Side-chain replacements in a nanobody against SETD9

The target is human SET domain-containing protein 9 (SETD9).

Target sequence: MPGRLLRGLWQRWRRYKYRFVPWIALNLSHNPRTLRYVPEESKDKVISDEDVLGTLLKVFQALFLNDFNKQSEILSMLPESVKSKYQDLLAVEHQGVKLLENRHQQQSTFKPEEILYKTLGFSVAQATSSLISAGKGVFVTKGLVPKGAVVSMYPGTVYQKYEPIFFQSIGNPFIFRCLDGVLIDGNDKGISKVVYRSCNGRDRLGPLKMSDSTWLTSEIHNPLAVGQYVNNCSNDRAANVCYQEFDVPAVFPIELKQYLPNIAYSYDKQSPLRCVVLVALRDINQGEELFSNYYTIVS

Starting nanobody, numbered sequentially rather than by an antibody scheme: QVQLQESGGGLVQPGGSLRLSCAASGFRFSYETMNWVRQAPEKGLEWVSAITSSGGDTHYKDSVKGRFTVSRDNAKNTLYLQMNSLKPEDAAQYYCAKYTSWSDRFDYRGQGTQVTVSS

Backbone model:
Amino acid sequence: MPGRLLRGLWQRWRRYKYRFVPWIALNLSHNPRTLRYVPEESKDKVISDEDVLGTLLKVFQALFLNDFNKQSEILSMLPESVKSKYQDLLAVEHQGVKLLENRHQQQSTFKPEEILYKTLGFSVAQATSSLISAGKGVFVTKGLVPKGAVVSMYPGTVYQKYEPIFFQSIGNPFIFRCLDGVLIDGNDKGISKVVYRSCNGRDRLGPLKMSDSTWLTSEIHNPLAVGQYVNNCSNDRAANVCYQEFDVPAVFPIELKQYLPNIAYSYDKQSPLRCVVLVALRDINQGEELFSNYYTIVS
Amino acid sequence: QVQLQESGGGLVQPGGSLRLSCAASGFRFSYETMNWVRQAPEKGLEWVSAITSSGGDTHYKDSVKGRFTVSRDNAKNTLYLQMNSLKPEDAAQYYCAKYTSWSDRFDYRGQGTQVTVSS
């Protein structure tokens, strides 16, 4: 009888300890997460970092060009080496803007999810989950996702080990823990939202945004930035995506940083920005919901 | 309370120089990216220059690049704009500014300092 009661209390403590103890205190243990075990020799990467980078650059470039008329102010402040990549398009944009002004016609642009489909051959969006009581999920809305494709990104503020993540950590189911103890707070509400926006404003260089904040709104500009709503797999729902960690290289194009749905909490920026992508474990058909093989400590 | 106070404006001939200063208080100046913006009569705010918190990276609008230099002294909580080879187009009210959140407007700026360029 006493041992049964103690096991029940210990299991309740394990389930809810992050509600009463800040993440920073628990992260000091350096223990592997109890809900996910990854053998030391296991490869956490299904595809290469070069493939991840190439995919992100392809999508972000397409998003940038789709809205090019609004990007000219940003380009005017950038080094000539960057502007030269767009010189032909700047000439066409200048001619196109004059024609629109003469005719008073509105320019037609594609929605971000259409750009995603045109670029990768599929699109994803959040909607009500097929799981009862799970809230939101993420679905393939158009096309076929091939095995190994980057399907989504996990948005949020990035905390290095032992950086202060206090009140935003309490009862927060959107905290993603990287294998090395880096945390990403993907909560789009409350204190988490305020912190992300404060960091975004802190780093903004005039018209140039150093991260995407639209994932916090109803009208997202990076259609990949819905990964915080991908539900965990279960016995009834096998995983079809995995999480893959990716450090943004120093050579990442500055004009495309506005689409990164992550921003460092630390101001001094001693480490590369960590991003997390979701990678397809198999071909995923149109209409399927995404389910990850990741379990959070809070669950 | 955030306070920004610009100074150093004045009347100058074309090709002349001015050095603007912005005294900052009420926030952690050394943590913030700071901006210079300007407003000519009957025109909207125009972004001019930005400098990162450490002063390691500077950015300029094309029309002022090579002529203007932004700098900061974090020990004195002061932002500077050295303006050389001034043109009539540069005549405006100049403000130092910072972003605070998701707003596309500068949330804080001072009273500004007038720069006038006459022939």

All structures and binding outcomes here are computed predictions, and none has been checked by experiment.

1. According to the structural model, replacing T with F at position 33 greatly decreases binding to the target. In the starting nanobody, our first template, T33 sits in CDR1 and hydrogen-bonds to the backbone of target R202. Phenylalanine trades a small hydroxyl-bearing side chain for an aromatic ring. The resulting complex can't be modelled reliably, so the contacts don't tell us which part of that trade matters. The template keeps T33.

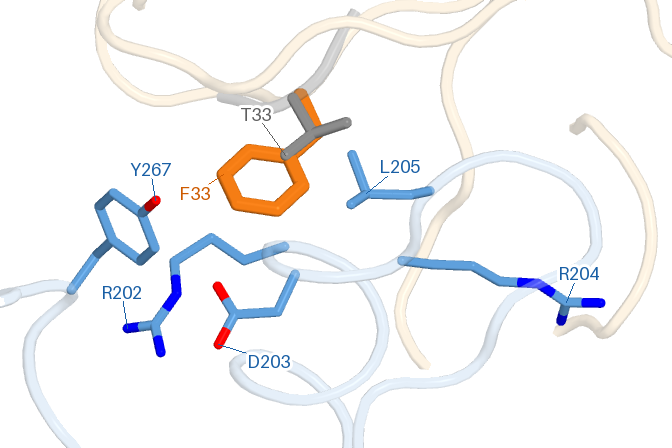
T to F at binder position 33, with the old side chain in gray, the new one in orange, and target R202, D203, R204, L205 and Y267 in blue. The close-ups each come from a single predicted structure, whose polar contacts are dashed; the discussion ignores those that don't recur across predictions.

2. If T were replaced with I at position 33, binding would probably be severely compromised. Isoleucine branches at the beta carbon, as threonine does, but it is larger and has no hydroxyl to offer the backbone of target R202. This design also lacks a dependable binding mode, which suggests that keeping the branch isn't sufficient. The template is unchanged.

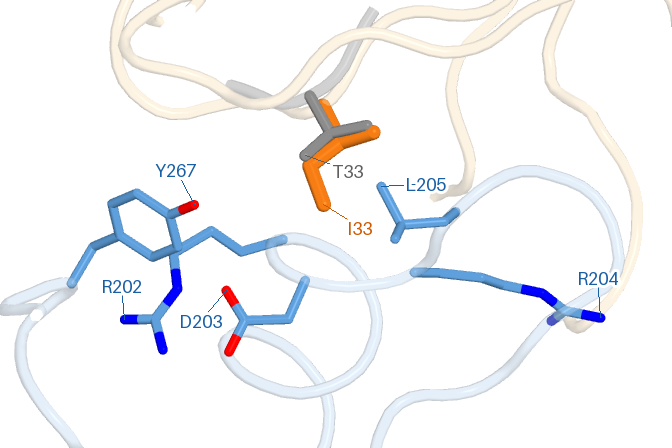
T to I at binder position 33, beside target R202 through L205 and Y267.

3. For the variant with T to V at position 33, we'd expect stronger binding than the template's. V33 makes a backbone-to-backbone hydrogen bond with target R202 and nestles against target R202, D203, R204 and L205. Valine has nearly the shape of threonine, with a methyl in place of the hydroxyl, so the hydroxyl appears dispensable. The gain plausibly comes from better packing along this stretch, though the contacts don't explain why the similar isoleucine fares so differently. V33 goes into the template.

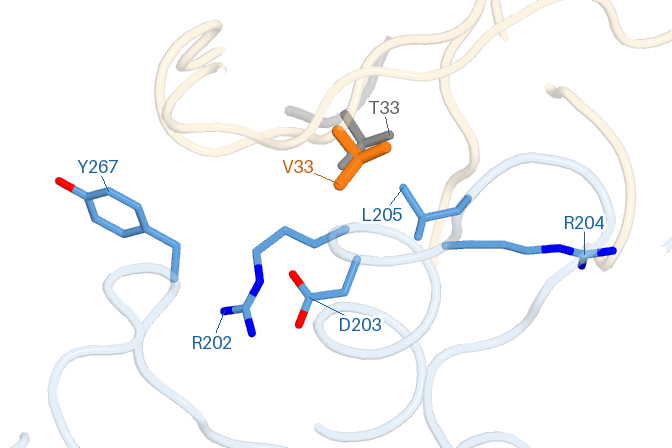
T to V at binder position 33, beside target R202 through L205 and Y267.

4. The model indicates that N to H at position 35 sharply decreases binding. N35, in CDR1, hydrogen-bonds to the backbone of G206 in a target loop, whereas the histidine design has no trustworthy placement on the target. Histidine can form hydrogen bonds too, but a backbone partner allows little adjustment in distance or angle, and the ring may not fit where the amide does. N35 stays.

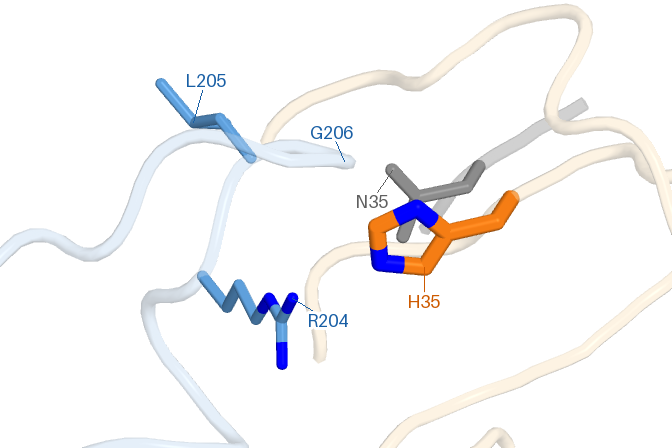
N to H at binder position 35, with target R204, L205 and G206.

5. If we changed T to H at position 100, binding would probably suffer badly. In the template, this CDR3 threonine only grazes target R197 and G201, yet with histidine the whole complex becomes uncertain. Such faint contacts don't account for so large an effect. T100 might help shape CDR3, but that is a guess. The template retains it.

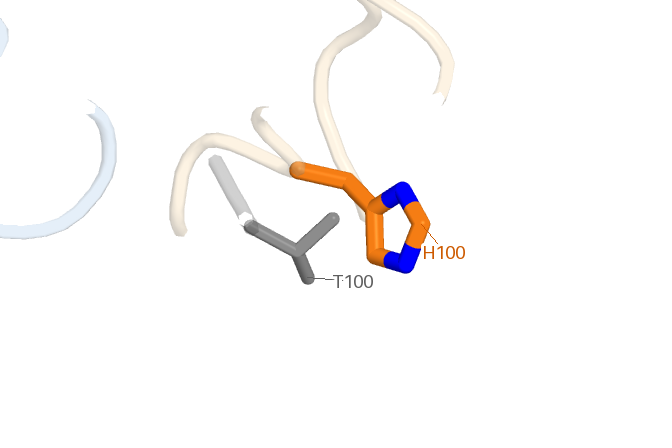
T to H at binder position 100, with no target residue near enough to be drawn.

6. With D to L at position 104, we'd expect far weaker binding than the template's. D104, in CDR3, forms a salt bridge with target R204. Leucine has a similar branched outline but no charge, and the model can't settle on how this design binds. The likely cost is that the arginine loses its counter-charge and is offered a hydrocarbon instead. D104 is kept.

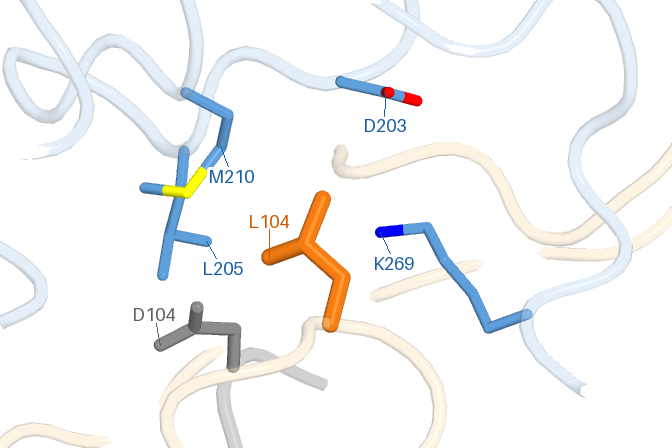
D to L at binder position 104, with the old binder laid onto the new pose and target D203, L205, M210 and K269 drawn.

7. According to the model, Y to I at position 99 greatly reduces binding. Y99, in CDR3, lies against target G201, R204 and G206 and hydrogen-bonds to the G206 backbone. Glycines leave the main chain exposed, which suits a flat ring with a polar tip. Isoleucine has neither the ring's reach nor its hydroxyl, which may be why no convincing complex emerges. The template holds on to Y99.

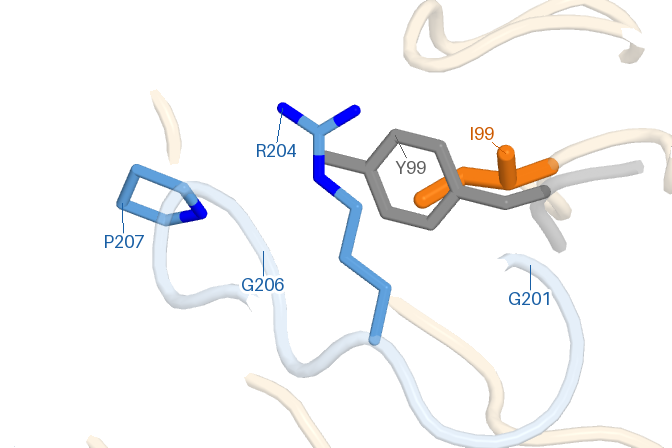
Y to I at binder position 99, with target G201, R204, G206 and P207.

8. If W were replaced with D at position 102, binding would probably improve. Despite its size, this CDR3 tryptophan makes no consistent contact with the target. The aspartate rests against target R197 and hydrogen-bonds to target N200 and S213. A small carboxylate seems better matched than a large indole to a patch made of an arginine, an amide and a hydroxyl. D102 joins V33 in the template.

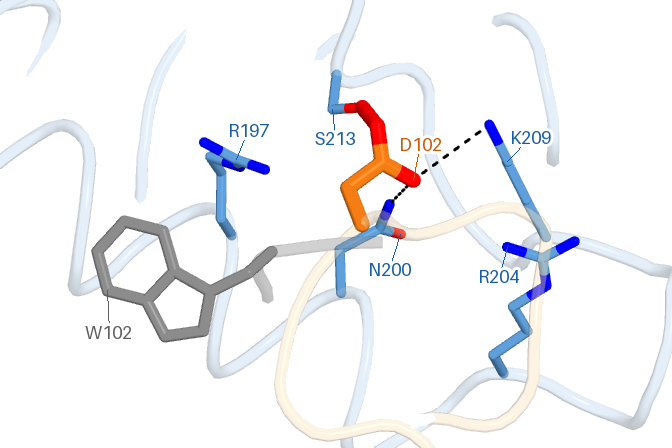
W to D at binder position 102, with the old binder laid onto the new pose and target R197, N200, R204, K209 and S213 drawn.

9. For N to H at position 35, now made alongside D102, we'd expect much weaker binding than the template's. Binder N35 still hydrogen-bonds to the backbone of target G206, and histidine again leaves the binding mode unresolved. Seeing this in both backgrounds supports the idea that the site is sensitive to side-chain geometry. N35 remains.

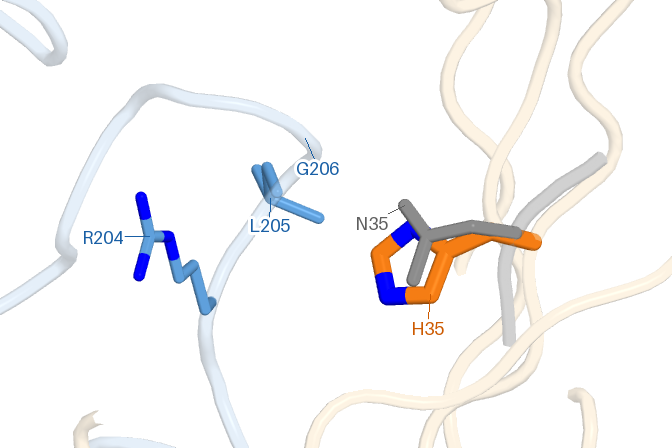
N to H at binder position 35, shown near target R204, L205 and G206.

10. In the structural model, V to L at position 33 decreases binding by a wide margin. In this template, V33 has its main-chain hydrogen bond with target R202 and touches target R202, D203 and L205. Leucine is also hydrophobic, but it is longer and branches farther out, and its complex can't be placed with any certainty. Hydrophobicity alone apparently isn't enough here. V33 stays.

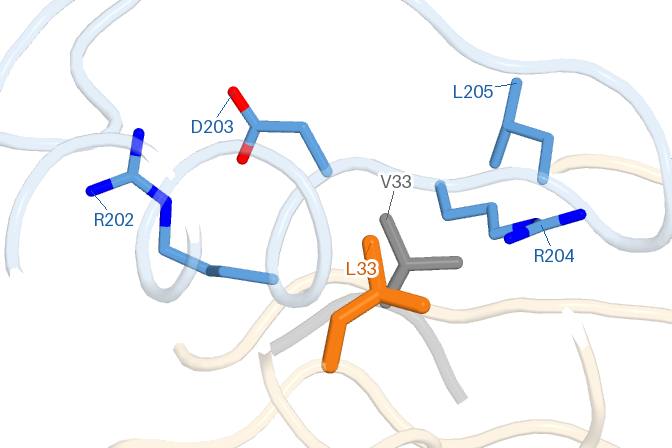
V to L at binder position 33, with target R202, D203, R204 and L205.

11. If H were replaced with Y at position 59, binding would probably be greatly improved. In the template, this CDR2 histidine contacts target L205. Tyrosine keeps that contact and also reaches target M77 and I254, and its longer, less polar aromatic side chain plausibly covers this hydrophobic patch more fully. Elsewhere, the backbone of binder D102 gains a hydrogen bond to target K209, so some of the benefit may be indirect. Y59 is carried forward with V33 and D102.

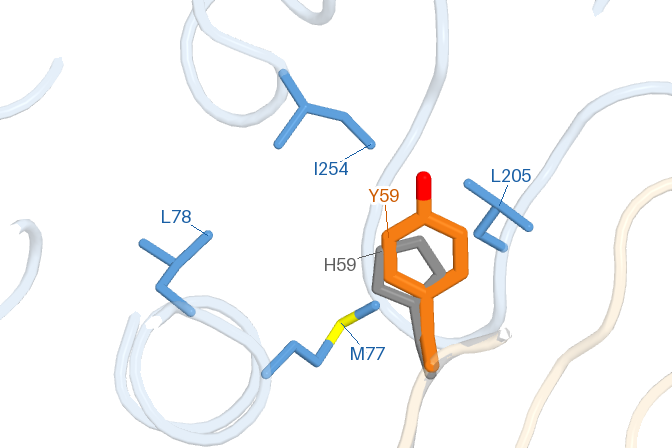
H to Y at binder position 59, with target M77, L78, L205 and I254.

12. For the design with D to Y at position 104, we'd expect binding to fall far below the template's. Tyrosine can hydrogen-bond, but it can't reproduce the salt bridge between binder D104 and target R204, and no reliable complex results. Both neutral replacements tried here fare poorly, which points to the charge, although added bulk could also contribute. The template keeps D104.

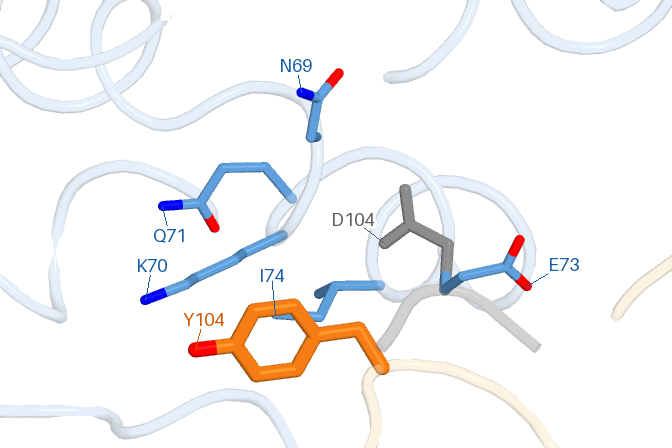
D to Y at binder position 104, with the old binder laid onto the new pose and target N69, K70, Q71, E73 and I74 drawn.

13. According to the model, E to Q at position 32 leaves binding essentially unaffected. E32, in CDR1, leans on target R202 without forming a salt bridge, while glutamine just brushes target G201 and R202. The design also loses the contacts of binder V33 with target R204 and binder K65 with target M77, along with the backbone hydrogen bond from binder D102 to target K209. Neither these nor the charge at position 32 seems decisive. With no clear gain, E32 stays.

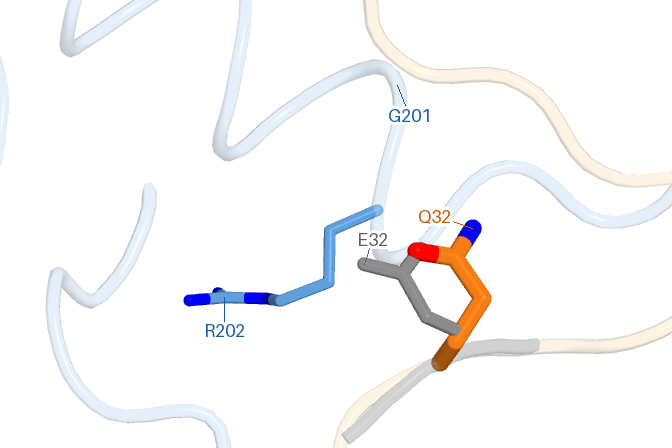
E to Q at binder position 32, with target G201 and R202.

14. If V were replaced with Y at position 33, binding would probably be about the same. Y33 preserves the main-chain hydrogen bond with target R202 and lies along target D203, R204 and L205, though it no longer packs against R202. Binder K65 loses its contact with target M77 and its hydrogen bond to the target L78 backbone, and binder D102 loses its backbone bond to target K209. Tolerance of tyrosine argues against a simple size limit at position 33. The contacts don't explain why F, I and L do so much worse, and those replacements were made in earlier templates. V33 is retained.

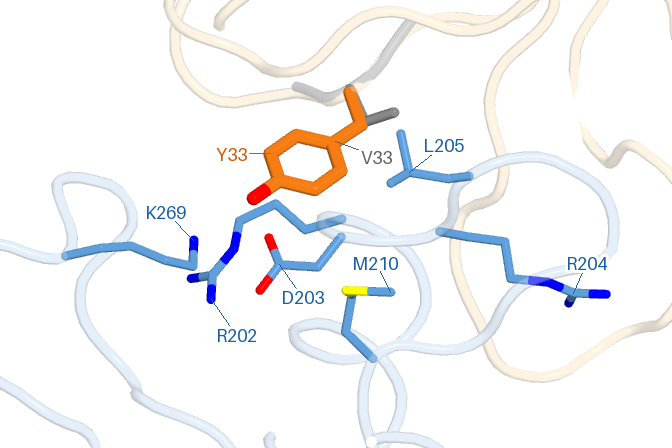
V to Y at binder position 33, with target R202 through L205, M210 and K269.

The best of the series is design 11, which combines T to V at position 33, H to Y at position 59 and W to D at position 102. Its interface is modelled with confidence, and it is predicted to bind far better than the starting nanobody.

Final sequence: QVQLQESGGGLVQPGGSLRLSCAASGFRFSYEVMNWVRQAPEKGLEWVSAITSSGGDTYYKDSVKGRFTVSRDNAKNTLYLQMNSLKPEDAAQYYCAKYTSDSDRFDYRGQGTQVTVSS

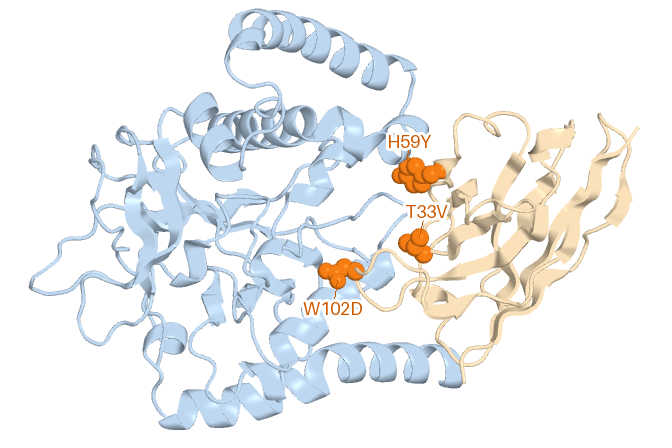
The whole final complex, with SETD9 in pale blue, the nanobody in pale orange and the side chains that differ from the start as orange spheres.

The predictions favor a binder that follows the target's G201 to P207 stretch closely and satisfies its exposed backbone. On the binder, that means a compact amide at N35 and an aromatic ring with a hydroxyl at Y99, both positions hydrogen-bonding to target G206. Valine suits position 33, with tyrosine comparable in the final background.

Around that core, the predictions favor matching each patch's chemistry. Binder Y59 spans the hydrophobic surface of target M77, L205 and I254, while binder W47 and A50, which were never varied, also touch parts of it. The basic and polar patch favors small acidic side chains in CDR3. In the final complex, binder D104 forms a salt bridge with target R204, and binder D102 forms one with target R197 while hydrogen-bonding to target S213.

The replacements the predictions argue against are L or Y at binder position 104, I at 99, H at 35 or 100, and F, I or L at 33. Positions 33 and 100 call for particular care, since neither a close chemical resemblance nor a faint contact with the target makes a replacement safe there.